Q: The target is the type-1 domain of human thyroglobulin: PTTCEKSRTSGLLSSWKQARSQENPSPKDLFVPACLETGEYARLQASGAGTWCVDPASGEELRPGSSSSAQC

The starting nanobody, numbered sequentially rather than by an antibody scheme, is: EVQLVESGGGLVQPGGSLRLSCAASGFTFRLHFMSWVRQAPGKGLEWVATIFPYDDTRDYVDSVKGRFTISRDNAKKSLYLQMNSLRAEDTAVYYCAKDTYTYGEGFTHYRGQGTLVTVSS

A model of the two together, with the target as the first chain:
Amino acid sequence: PTTCEKSRTSGLLSSWKQARSQENPSPKDLFVPACLETGEYARLQASGAGTWCVDPASGEELRPGSSSSAQC
Amino acid sequence: EVQLVESGGGLVQPGGSLRLSCAASGFTFRLHFMSWVRQAPGKGLEWVATIFPYDDTRDYVDSVKGRFTISRDNAKKSLYLQMNSLRAEDTAVYYCAKDTYTYGEGFTHYRGQGTLVTVSS
């Protein structure tokens, strides 16, 4: 599996553990990235906390110092 | 659109076995965790088991551990539940469910019509 697919699985597992423990989810703890069929990250990501742009290969957020319109 | 179709239910004696199947379509099956939930007559939904994508991580409600095995076949876009050593309290309509973050809420959004399992002597 790709980096995006591994991250998606980790996010799903985290969400599951919170549901099992009945803890309130944190927006950061509930991240389930959108992956393309190719396995790369979709450039626009979303969660309950909002939206942001990421590098397709690494999944790293591009907001610090990047032009969001050119990168998303 | 997401479609989930359960099958394999029936009437079985205590101690018997059944294998449930769930055919999935309308989404990229391999990327999603999948669950079985059940509803006994006159009761609310009960989570039974979950299988995660990409690894062997599986989780079960305590009452079925050692008796039920959840599995998946990504090539066939299918989810399975092998039920052994069945008991009367396992009588329920069984539903497969896609992607849930909360125990009860998510199971009702993306589930099929269910398959009835009756365990009776």

A: All structures and binding outcomes here are computed predictions, not measurements.

Q: Suppose we introduce Tyr54→Gly/Asp99→Val, in the nanobody's CDR2 and CDR3. What happens to binding?

A: Predicted binding stays equally poor. Neither the starting design nor this variant settles into a reliable position on the target, so there are no contacts to compare. The starting design stays.

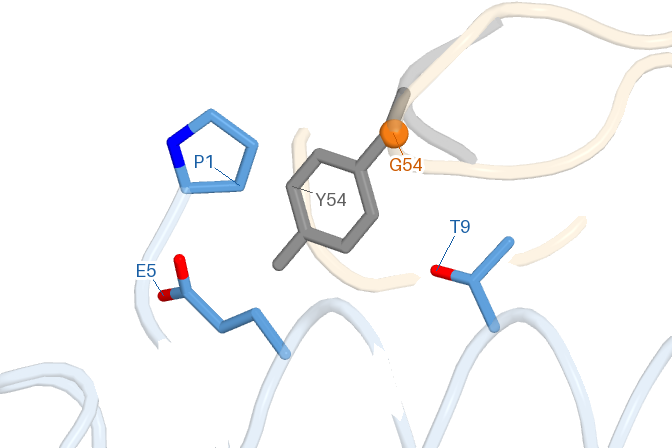
Tyr54→Gly, with the old side chain in gray, the new one in orange, and target Pro1, Glu5 and Thr9 in blue. Only one of the repeated predictions is pictured each time, with dashes for its possible hydrogen bonds; the text counts only contacts that most of the models share.

Q: Consider His32→Asn/Gly104→Leu, in CDR1 and CDR3. Does it raise, lower or preserve binding?

A: It preserves the same poor predicted binding. The nanobody's placement is still too uncertain to interpret, and neither mutation is kept.

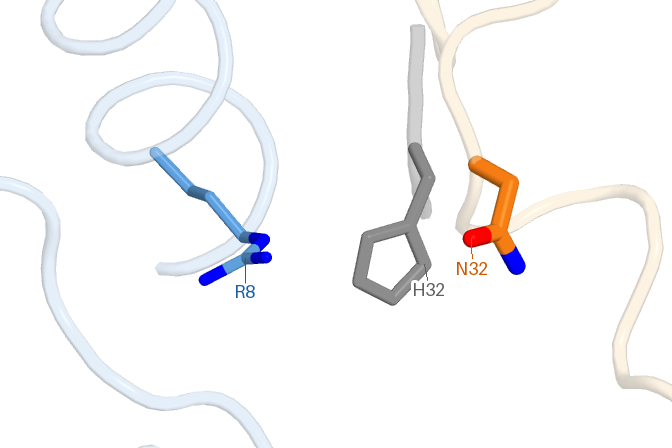
His32→Asn, with target Arg8.

Q: Is Asp59→Trp, in CDR2, an improvement or a regression?

A: Neither; it is predicted to perform on par with the start. Trading an acid for a large aromatic ring yields no dependable binding mode, so it is dropped.

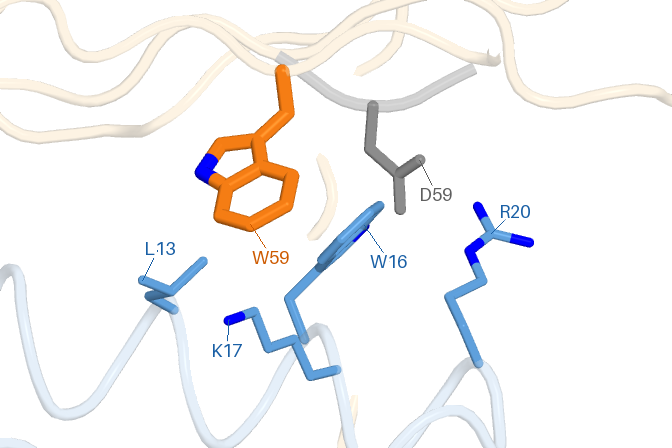
Asp59→Trp, with target Leu13, Trp16, Lys17 and Arg20.

Q: What happens to binding with Thr28→Ile, in CDR1?

A: Predicted binding increases, making this the best design so far. The nanobody now takes a credible position, with its Ile28 against target Glu37. Isoleucine is branched like threonine but wholly nonpolar, which may suit the hydrocarbon stem of that glutamate.

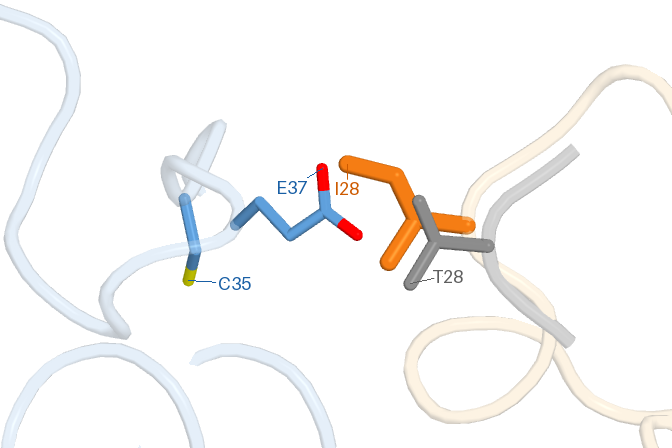
Thr28→Ile, with target Cys35 and Glu37.

Q: Consider adding Phe33→Met/Tyr101→Phe, in CDR1 and CDR3. Does it raise, lower or preserve binding?

A: It raises predicted binding greatly, and both mutations carry forward. Met33 lies against Leu12 and Trp16 of the target's helix, as Phe33 did. Tyr101 only grazed target Trp16 and Ala19, whereas Phe101 rests on target Ser15. Binder Leu31 loses its packing against target Arg8.

Flexible methionine may fit the hydrophobic patch better than a rigid ring, and shedding a hydroxyl may let the ring at 101 settle. Their contributions cannot be separated here.

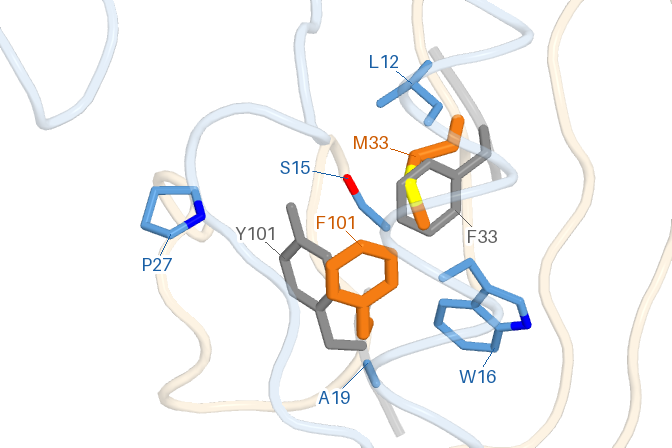
Phe33→Met/Tyr101→Phe, with target Leu12, Ser15, Trp16, Ala19 and Pro27.

Q: Is His32→Asn/Gly104→Ser an improvement or a regression over the best design so far?

A: A slight predicted improvement, and both mutations are kept. Asn32 preserves the hydrogen bond that histidine made to target Arg8. Gly104 had no consistent contact, while Ser104 brushes target Ala34, Gln45 and Ala46. Nearby, binder Thr102 gains contact with target Val32, and binder Tyr103 with target Ala46 and Ser47. Serine may steady CDR3 by being less flexible than glycine, though neither mutation is tested alone.

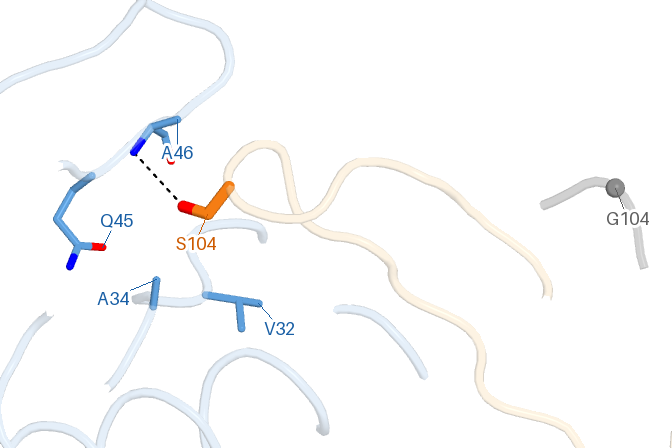
Gly104→Ser, with the old binder overlaid on the new pose, beside target Val32, Ala34, Gln45 and Ala46.

Q: Suppose we introduce Asp56→Gly/Asp99→Thr, in CDR2 and CDR3. What happens to binding?

A: Predicted binding stays about the same, so neither is adopted. Position 56 has no lasting contact either way, and Thr99 only skims target Trp16, where Asp99 had no partner. Gains elsewhere, including a hydrogen bond from binder Tyr103 to the backbone of target Val32, may offset losses such as the one from binder Tyr54 to target Glu5.

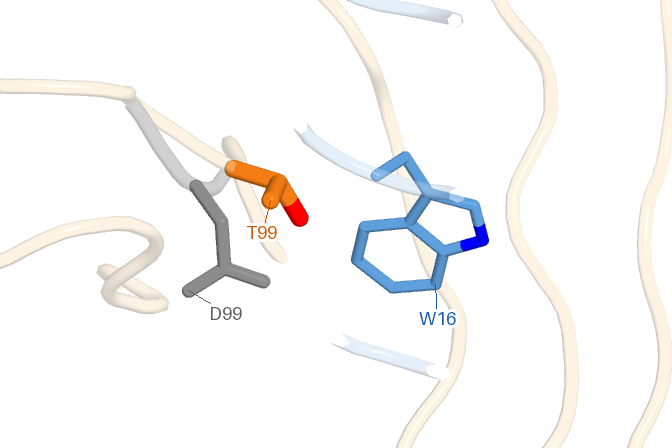
Asp99→Thr, with target Trp16.

Q: Consider Tyr54→Gly by itself. Does it raise, lower or preserve binding?

A: It roughly preserves predicted binding, and Tyr54 stays. The tyrosine lies against target Pro1 and Glu5 and hydrogen-bonds to the latter, while glycine just grazes target Thr9. Binder Ile28 picks up target Leu36, and binder Tyr103 moves from target Ala46 and Ser47 to Ser15. Such shifts may compensate, so a well-connected side chain need not be essential.

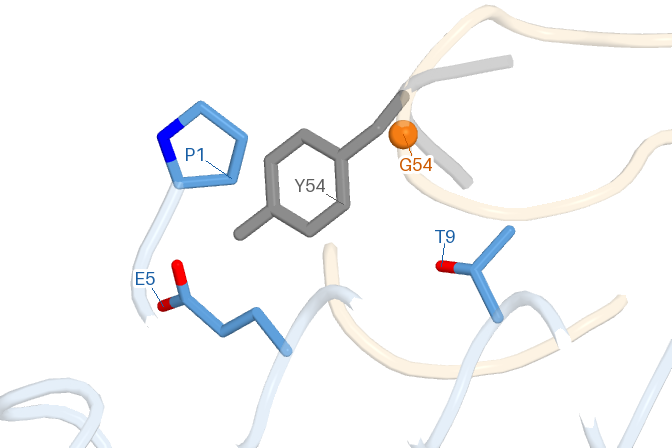
Tyr54→Gly, with target Pro1, Glu5 and Thr9.

Q: Is Ser104→Gln, in CDR3, an improvement or a regression?

A: A predicted regression, so Ser104 stays. Glutamine loses serine's light contacts with target Ala34, Gln45 and Ala46. Binder Phe101 now reaches target Ala19 and Leu30, and binder Tyr103 leaves target Ala46 for Pro27. The longer side chain may not fit beside the target's strand, displacing the loop.

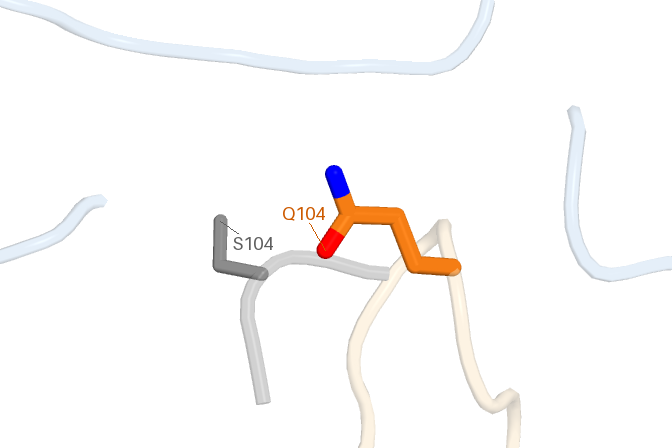
Ser104→Gln, with the old binder overlaid on the new pose and no target residue near enough to draw.

Q: What happens to binding with Asp56→Gly/Glu105→Tyr, in CDR2 and CDR3?

A: Predicted binding decreases slightly, and the pair is dropped. Position 56 again has no stable partner. Glu105 forms a salt bridge with target Arg8, whereas uncharged Tyr105 makes no lasting contact. Binder Thr102 and Tyr103 also lose packing, although binder Phe101 and Phe107 gain some on the helix. The lost charge pair is a plausible cause, but it is not isolated.

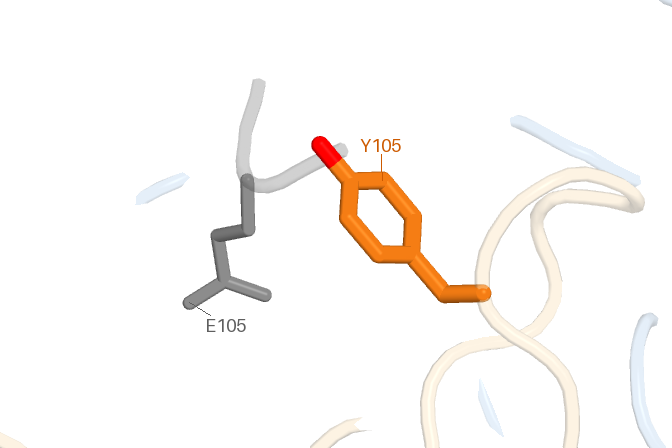
Glu105→Tyr, with the old binder overlaid on the new pose and no target residue near enough to draw.

Q: Consider Arg30→Asn/Phe101→Tyr, in CDR1 and CDR3. Does it raise, lower or preserve binding?

A: It lowers predicted binding, so neither is kept. Arg30 makes a salt bridge with target Glu5 and a hydrogen bond to the backbone of target Glu37. Shorter, neutral asparagine makes neither. Tyr101 gives up phenylalanine's contact with target Ser15 and only brushes target Pro27. Either loss could account for the decline.

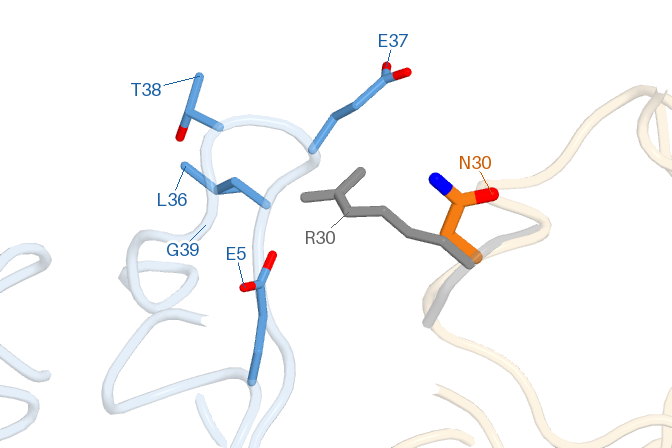
Arg30→Asn, with target Glu5, Leu36, Glu37, Thr38 and Gly39.

Q: Is Thr102→Ser/Ser104→Leu, both in CDR3, an improvement or a regression?

A: A slight predicted regression, and it is set aside. Ser102 lacks threonine's methyl group and loses target Val32, while Leu104 keeps none of serine's light contacts. Binder Tyr103 moves from the target's strand to its Trp16, which binder Met33 no longer packs against. As with glutamine, extra bulk at 104 may be unwelcome, though the change at 102 could also matter.

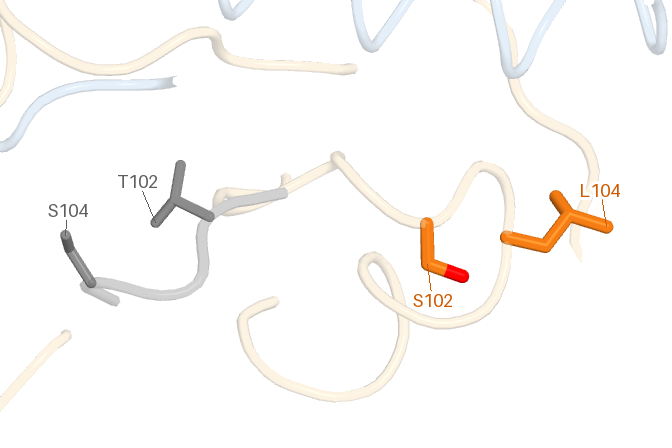
Thr102→Ser/Ser104→Leu, with the old binder overlaid on the new pose and no target residue near enough to draw.

Q: Suppose we introduce Asp59→Val/Thr102→Trp, in CDR2 and CDR3. What happens to binding?

A: Predicted binding decreases, and both are discarded. Asp59 hydrogen-bonds to target Trp16, whereas valine can only lean against it. Position 102 switches from target Val32 to Arg20. Binder Met33 loses target Leu12 and Trp16, and binder Thr50 also loses that tryptophan, suggesting that the pair disturbs the fit around the helix.

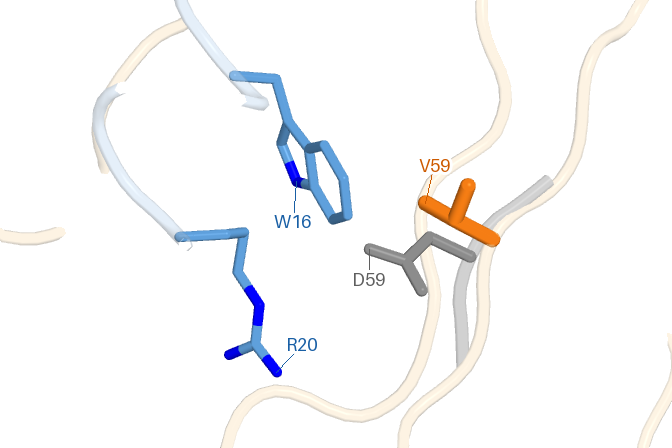
Asp59→Val, with target Trp16 and Arg20.

Q: Consider the reversion Ile28→Thr. Does it raise, lower or preserve binding?

A: It lowers predicted binding, so Ile28 stays. Threonine still touches target Glu37 and even adds a hydrogen bond to it, so the local contacts do not explain the result. Farther away, CDR3 rearranges and binder Glu105 loses its salt bridge with target Arg8. An extra hydrogen bond does not guarantee a better interface.

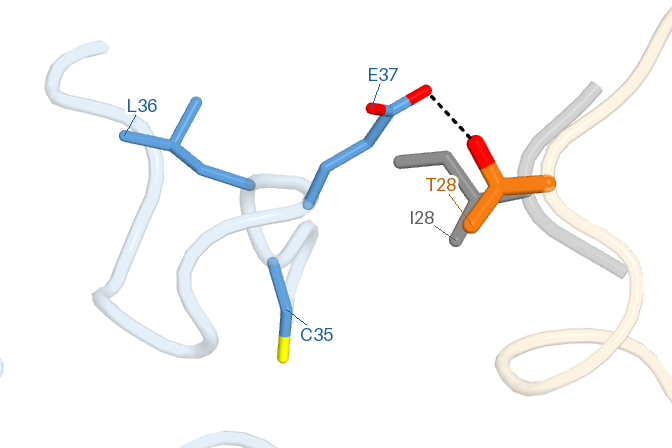
Ile28→Thr, with target Cys35, Leu36 and Glu37.

Q: Is Met33→Phe/Glu105→Tyr an improvement or a regression over the best design so far?

A: A large predicted regression, and neither is kept. Phe33 retains target Trp16 but loses Leu12. Tyr105 trades the salt bridge to target Arg8 for packing and a backbone hydrogen bond at target Ala19, and binder Tyr103 shifts to target Asn24 and Pro25. The earlier variant containing Tyr105 slips only slightly, which suggests that Met33 matters, although the two mutations may compound each other.

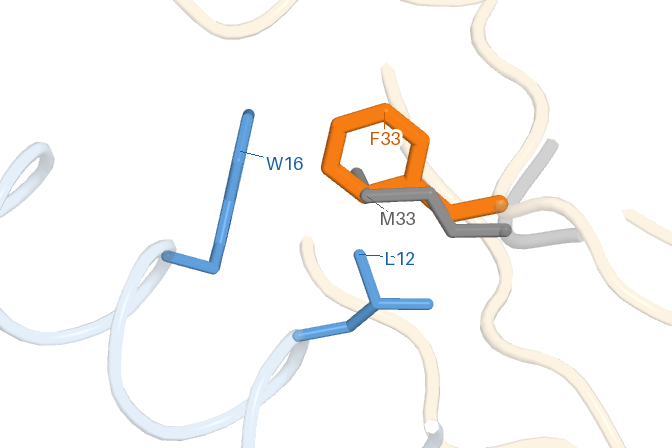
Met33→Phe, with target Leu12 and Trp16.

Q: What happens to binding with Asp59→Trp/Tyr103→Thr, in CDR2 and CDR3?

A: Predicted binding decreases sharply, and the pair is rejected. Trp59 lies against target Trp16 and Lys17 but lacks aspartate's hydrogen bond. Tyr103 covers target Ala46, Ser47 and Gly48, whereas the smaller threonine only skims target Ser15, Gln18 and Leu30. Binder Met33 also loses target Leu12. Crowding at the helix and removal of the CDR3 ring may both contribute.

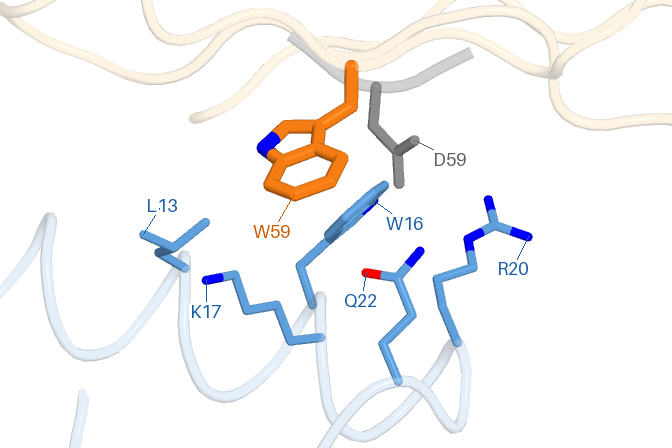
Asp59→Trp, with target Leu13, Trp16, Lys17, Arg20 and Gln22.

Q: Which design is best overall?

A: The one carrying Thr28→Ile/His32→Asn/Phe33→Met/Tyr101→Phe/Gly104→Ser. It is predicted to bind far better than the start, with moderate confidence in the modelled interface.

Its sequence is: EVQLVESGGGLVQPGGSLRLSCAASGFIFRLNMMSWVRQAPGKGLEWVATIFPYDDTRDYVDSVKGRFTISRDNAKKSLYLQMNSLRAEDTAVYYCAKDTFTYSEGFTHYRGQGTLVTVSS

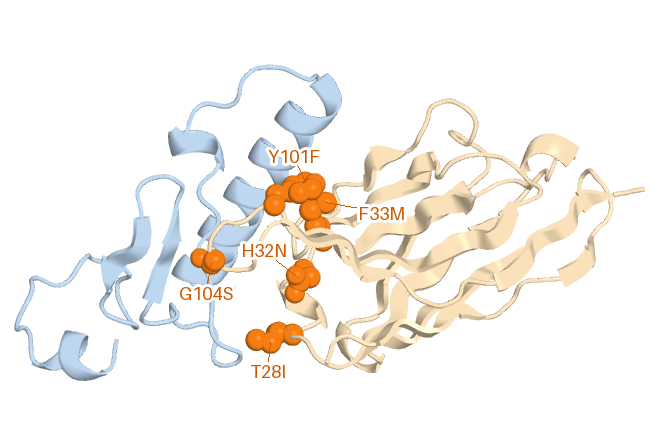
The final complex, with the target in pale blue, the binder in pale orange and side chains that differ from the start as orange spheres.

Q: What does this target want from a binder?

A: The predictions favor a largely hydrophobic cover over Leu12, Leu13 and Trp16 of the target's helix, supplied by binder Met33, Phe52, framework Trp47 and their neighbours. Polar partners surround it: binder Arg30 for target Glu5, binder Asn32 and Glu105 for target Arg8, and binder Asp59 for target Trp16.

Single mutations support nonpolar isoleucine over threonine at binder position 28, and small serine over glutamine at 104. Paired mutations point less firmly to flexible methionine at 33, phenylalanine at 101, threonine at 102 and an aromatic ring at 103. Binder positions 54, 56 and 99 appear more tolerant.

The predictions disfavor long side chains at 104, along with variants that remove the charges at 30 or 105 or put a hydrophobic residue at 59. New contacts elsewhere do not reliably make up for a loosened fit on the helix.